Side-chain choices for a nanobody against a PH domain-containing protein

The target is a PH domain-containing protein from Paenibacillaceae, possibly just one domain of it.

Target sequence: MALFASGENREKHIQQLQEFLFEGEQIERTYGLSSNFVALTNKRLIYVGKIPLSKQTQVTTIPYSKIEEIGFEITGNFSLTNKINVTTRAGKHELEFDKAANIKEFYINLSRHIC

Starting nanobody: QVKLEESGGGSVQTGGSLRLTCAASGRTSTLAIMGWFRQAPGKEREFVSGISWNDGSTGYADSVKGRFTISRDNAKNTVDLQMNSLKPEDTAIYYCAAGPVLGDYTDERLYVYWGQGTQVTVSS

The site comprises a helical face (I14, Q15, Q18), loop residues (N9, L21 to I27, N42) and the strand residue E28. Numbering is sequential along each chain, not by an antibody scheme. The structures are predictions, and each verdict on binding is computed from them, not measured. Every candidate is made from and compared with the running best, initially the starting nanobody.

1. Problem: In the nanobody's CDR1, L31 hydrogen-bonds through its backbone to target Q26. What does L31Q do? Solution: The calculation strongly disfavors it and finds no reliable pose. Glutamine could make the same backbone bond, so leucine may matter for shaping the loop.

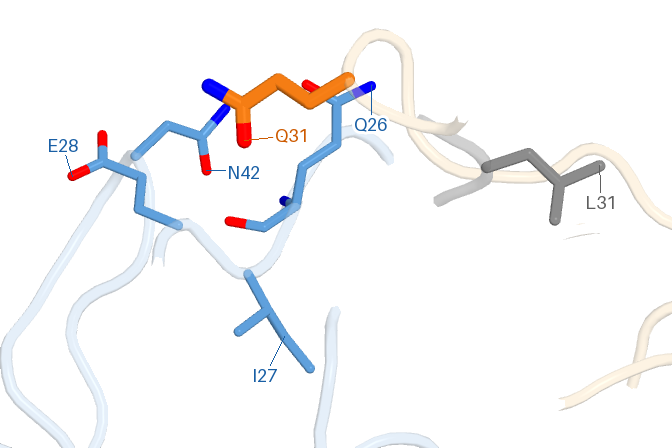
L31Q overlaid on the earlier pose near target Q26, I27 and E28, with the old side chain gray, the new one orange and target residues blue. Only one of the repeated predictions is pictured each time, with dashes for its possible hydrogen bonds; the text follows the consensus of the predictions, so the two can differ.

2. Problem: In CDR3, V101 rests against target I14 and I27, and L110 against target N9. How do V101K and L110F fare together? Solution: Predicted affinity falls sharply, and the placement becomes uncertain. A charge between two isoleucines is plausibly costly, but neither substitution is isolated.

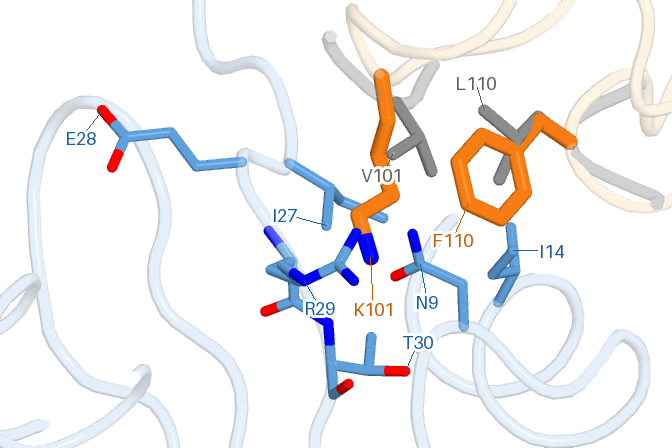
V101K and L110F overlaid on the earlier pose near target N9, I14 and I27.

3. Problem: CDR3's L102 lies against target Q26 and shares a backbone hydrogen bond with target I27. What follows from L102H? Solution: It is a predicted loss, with no dependable pose. A rigid ring may fit poorly beside the backbone pairing.

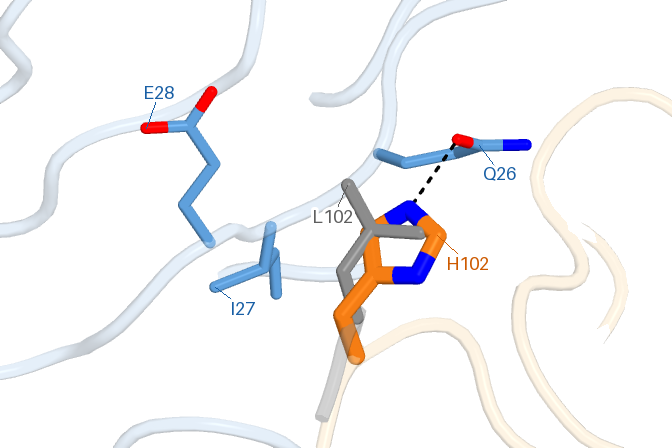
L102H with target Q26, I27 and E28.

4. Problem: CDR1's T30 touches target L21. What is the effect of T30P? Solution: It is predicted to be very harmful, and the complex is poorly defined. Proline removes a backbone NH and may distort the loop.

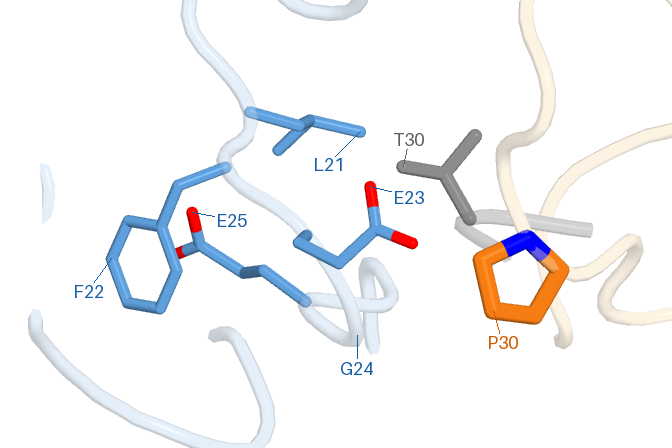
T30P overlaid on the earlier pose near target L21 to E25.

5. Problem: L102 meets target Q26 and I27, while CDR3's R109 grazes target F4, E11 and I14. What about L102Y with R109A? Solution: The pair is a large predicted loss and lacks a convincing pose. A ring at 102 may again be awkward, though removing the arginine could also contribute.

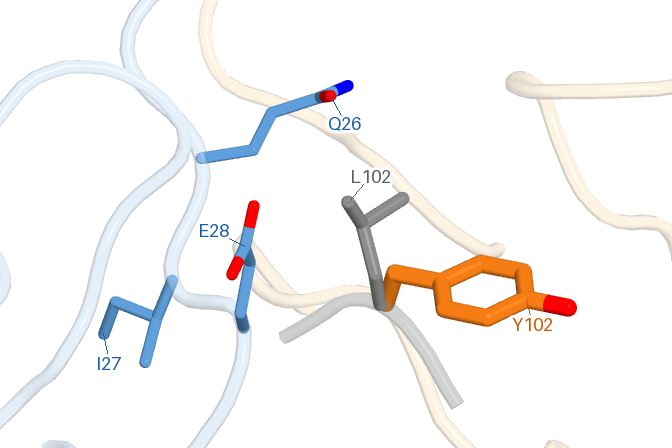
L102Y overlaid on the earlier pose near target Q26, I27 and E28.

6. Problem: T30 contacts target L21, and CDR3's V112 contacts target I14. How does a candidate with T30N and V112P compare? Solution: It is heavily disfavored by the calculation, which cannot place it reliably. Either a more polar group beside leucine or a proline constraining CDR3 could be responsible.

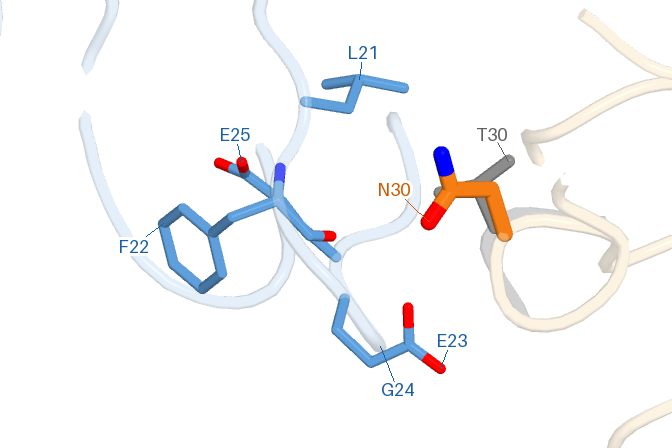
T30N overlaid on the earlier pose near target L21 to E25.

7. Problem: CDR3's Y113 leans on target Q18 and hydrogen-bonds to it. What does Y113M change? Solution: Predicted affinity falls, and the pose is in doubt. Methionine is a poor hydrogen-bonding partner, which may explain the loss.

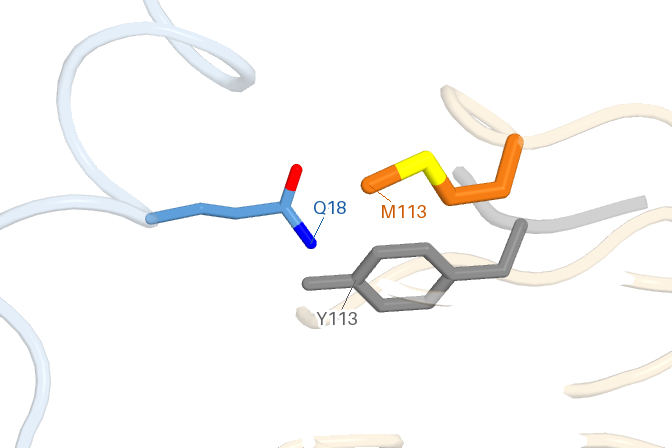
Y113M with target Q18.

8. Problem: L102 touches target Q26 and pairs with the backbone of target I27. How does L102R fare? Solution: Predicted affinity rises, and this candidate becomes the running best. Arginine keeps the backbone bond, hydrogen-bonds to target Q26, forms a salt bridge with target E28 and reaches target N42. Its long, flexible, charged side chain probably suits this polar patch better than leucine or a ring.

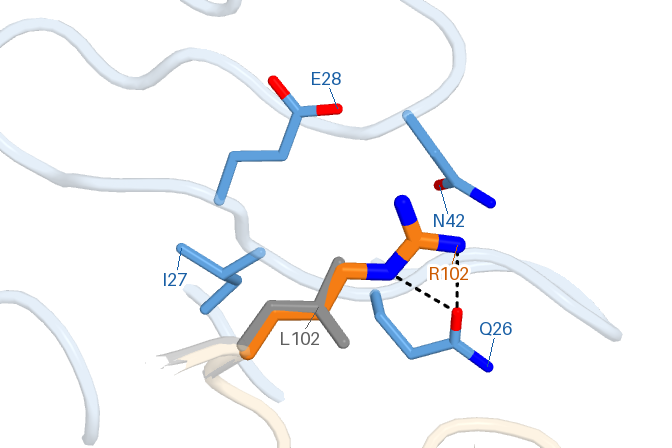
L102R with target Q26, I27, E28 and N42.

9. Problem: T30 sits against target L21. What happens with T30R? Solution: The result is a large predicted loss, without a trustworthy pose. A long, charged side chain seems ill suited to this nonpolar contact.

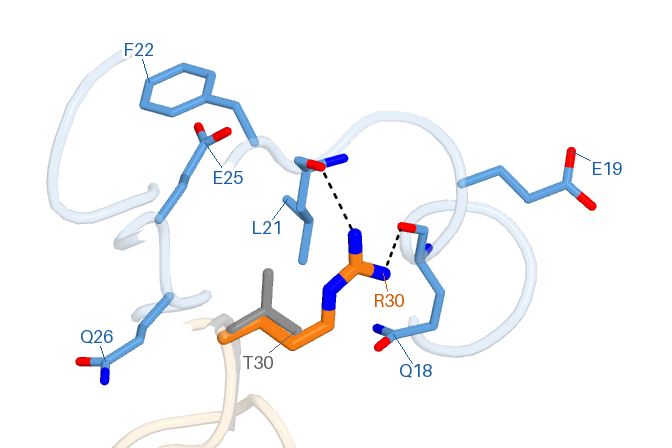
T30R with target Q18, L21 and F22.

10. Problem: V101 contacts target I14 and I27, and L110 contacts target N9. What do V101T and L110F do together? Solution: They are predicted to be harmful. Threonine keeps both contacts, and phenylalanine touches target I14 as well as N9, so the contacts alone do not explain the loss. A hydroxyl among isoleucines may be costly, but the two effects cannot be separated.

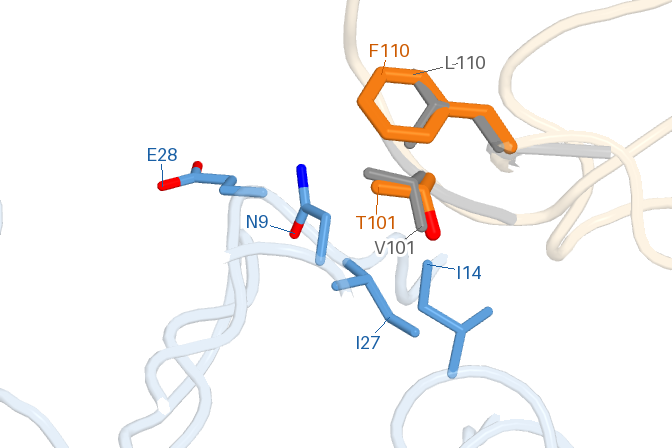
V101T and L110F with target N9, I14 and I27.

11. Problem: CDR1's R27 hydrogen-bonds to the backbone of target L21. CDR3's P100 nestles against target I14, L21 and I27 and pairs with the I27 backbone. What follows from R27M with P100Y? Solution: Predicted affinity falls steeply, and no clear pose emerges. Methionine cannot donate arginine's hydrogen bond, and tyrosine may crowd proline's niche; either could suffice.

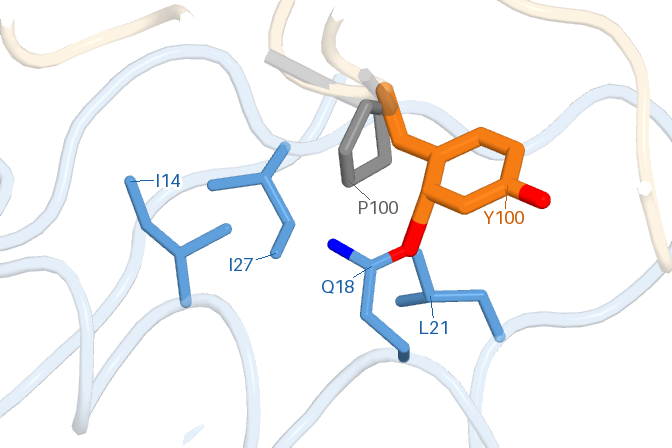
P100Y with target I14, Q18, L21 and I27.

12. Problem: T30 is in contact with target L21. What is the effect of T30I? Solution: The calculation favors it, making this the running best. Isoleucine keeps the contact, nanobody R27 gains a hydrogen bond to the target Q18 backbone, and nanobody P100 loses its side-chain contact with target I27. Unlike proline, asparagine or arginine, isoleucine retains threonine's β-branching, and its greater hydrophobicity probably suits the leucine.

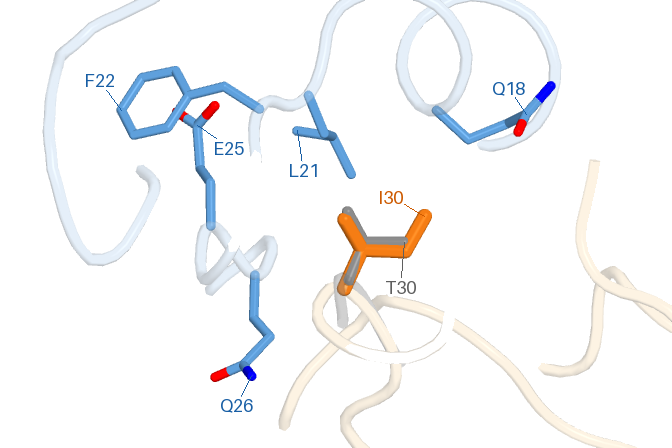
T30I with target Q18, L21 and F22.

13. Problem: V101 lies against target I14 and I27. How does V101L compare? Solution: It is predicted to be very harmful, leaving the binding mode unresolved. Leucine is also nonpolar, so valine's smaller size or branching likely matters.

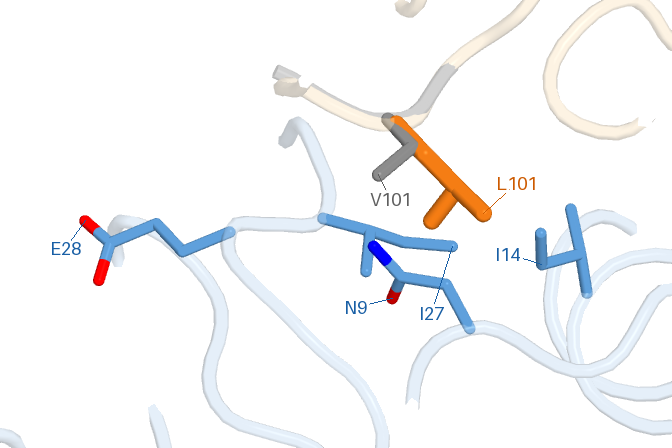
V101L overlaid on the earlier pose near target I14 and I27.

14. Problem: CDR1's A32 rests on target Q26. What does A32S do? Solution: It brings a large predicted loss. Serine only brushes target Q26, which gains a hydrogen bond from nanobody N54 but loses one with the backbone of nanobody S29. The hydroxyl may upset how CDR1 seats, though these shifts hardly explain so large an effect.

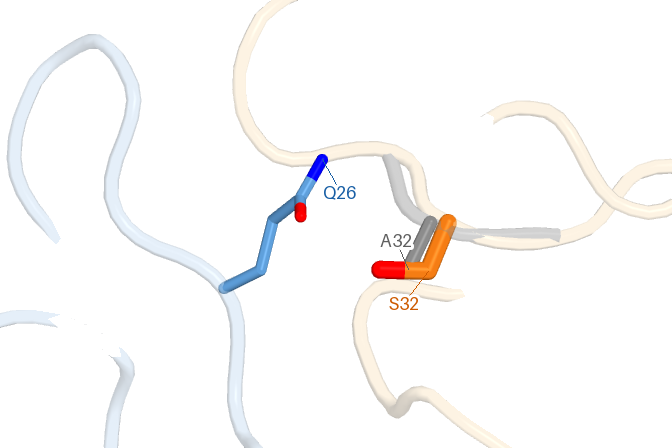
A32S with target Q26.

15. Problem: R27 hydrogen-bonds to the backbones of target Q18 and L21, and A32 touches target Q26. What about R27L with A32T? Solution: The calculation strongly disfavors the pair and offers no credible pose. Leucine cannot make those bonds, and threonine may be too large or polar at 32. Their shares of the loss are unknown.

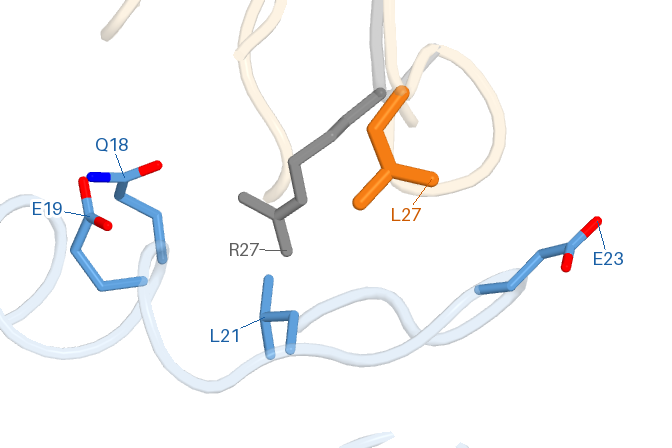
R27L overlaid on the earlier pose near target Q18, L21 and E23.

16. Problem: V112 now makes only glancing contact with target I14, Q15 and Q18. What does V112N change? Solution: Predicted affinity falls markedly, and the placement is unreliable. Such light contacts explain little; valine may help support CDR3.

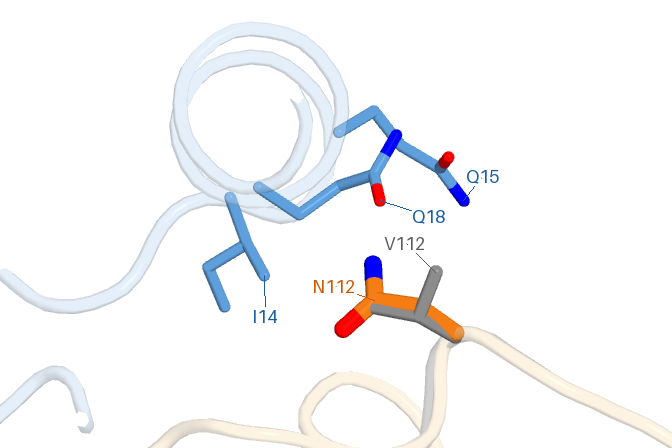
V112N overlaid on the earlier pose near target I14, Q15 and Q18.

17. Problem: CDR3's Y105 has no consistent contact with the target. What follows from Y105D? Solution: It is a large predicted loss, with an ill-defined complex. Contacts cannot account for this. Tyrosine may brace the loop, or the added negative charge may be unwelcome near an acidic site.

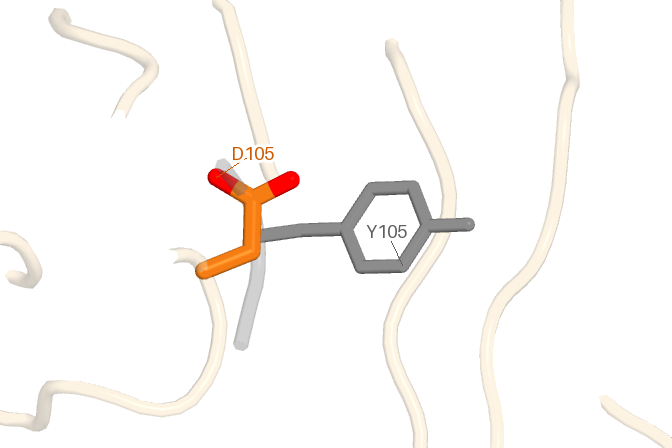
Y105D overlaid on the earlier pose, with no target residue close enough to draw.

18. Problem: R109 skims target E11 and I14, while Y113 touches and hydrogen-bonds to target Q18. How do R109K and Y113N fare together? Solution: They give a predicted gain and become the running best. Lysine contacts target N9, and asparagine keeps a hydrogen bond to target Q18. Nanobody I30 and P100 now also touch that glutamine, and P100 regains its contact with target I27. A smaller polar residue at 113 may let the loops settle closer, but neither substitution can be credited alone.

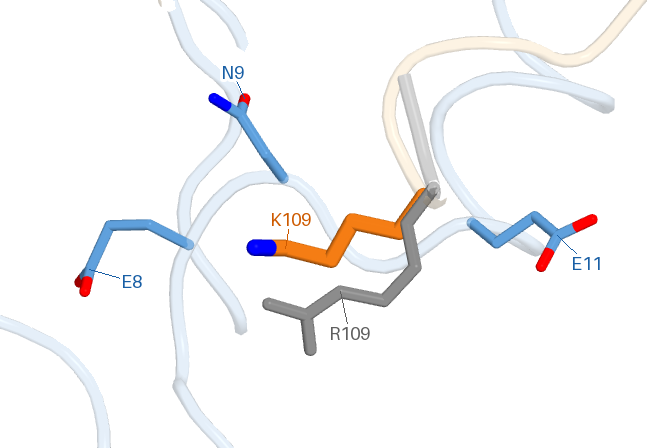
R109K with target E8, N9 and E11.

The best design overall carries T30I, L102R, R109K and Y113N. The calculation favors it strongly over the start, and its modelled interface is confident.

Final nanobody: QVKLEESGGGSVQTGGSLRLTCAASGRTSILAIMGWFRQAPGKEREFVSGISWNDGSTGYADSVKGRFTISRDNAKNTVDLQMNSLKPEDTAIYYCAAGPVRGDYTDEKLYVNWGQGTQVTVSS

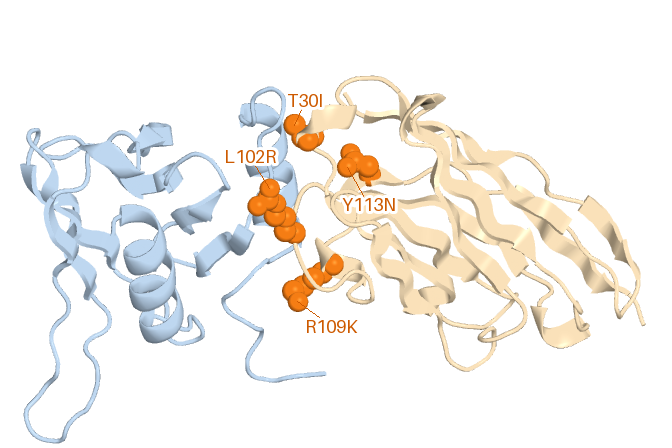
The whole final complex, with the target pale blue, the nanobody pale orange and side chains that differ from the start as orange spheres.

For this target, the predictions favor a compact nonpolar center surrounded by polar contacts. Nanobody P100 and V101 cover target I14 and I27, while a branched hydrophobic residue at 30 meets target L21. Nanobody positions 100 and 102 pair with the target I27 backbone, and arginine at 102 reaches target Q26 and E28. The favored design also keeps R27 bonded to the target backbone, alanine at 32 and a hydrogen-bonding side chain at 113 for target Q18, with K109 and L110 beside target N9.

The predictions argue against proline or arginine at nanobody position 30, rings at 102, extra bulk or polarity at 101, a hydroxyl at 32 and methionine at 113, though some of this evidence comes from paired substitutions. They also disfavor the polar replacements tried for nanobody L31, Y105 and V112, whose side chains may matter more than their direct contacts suggest.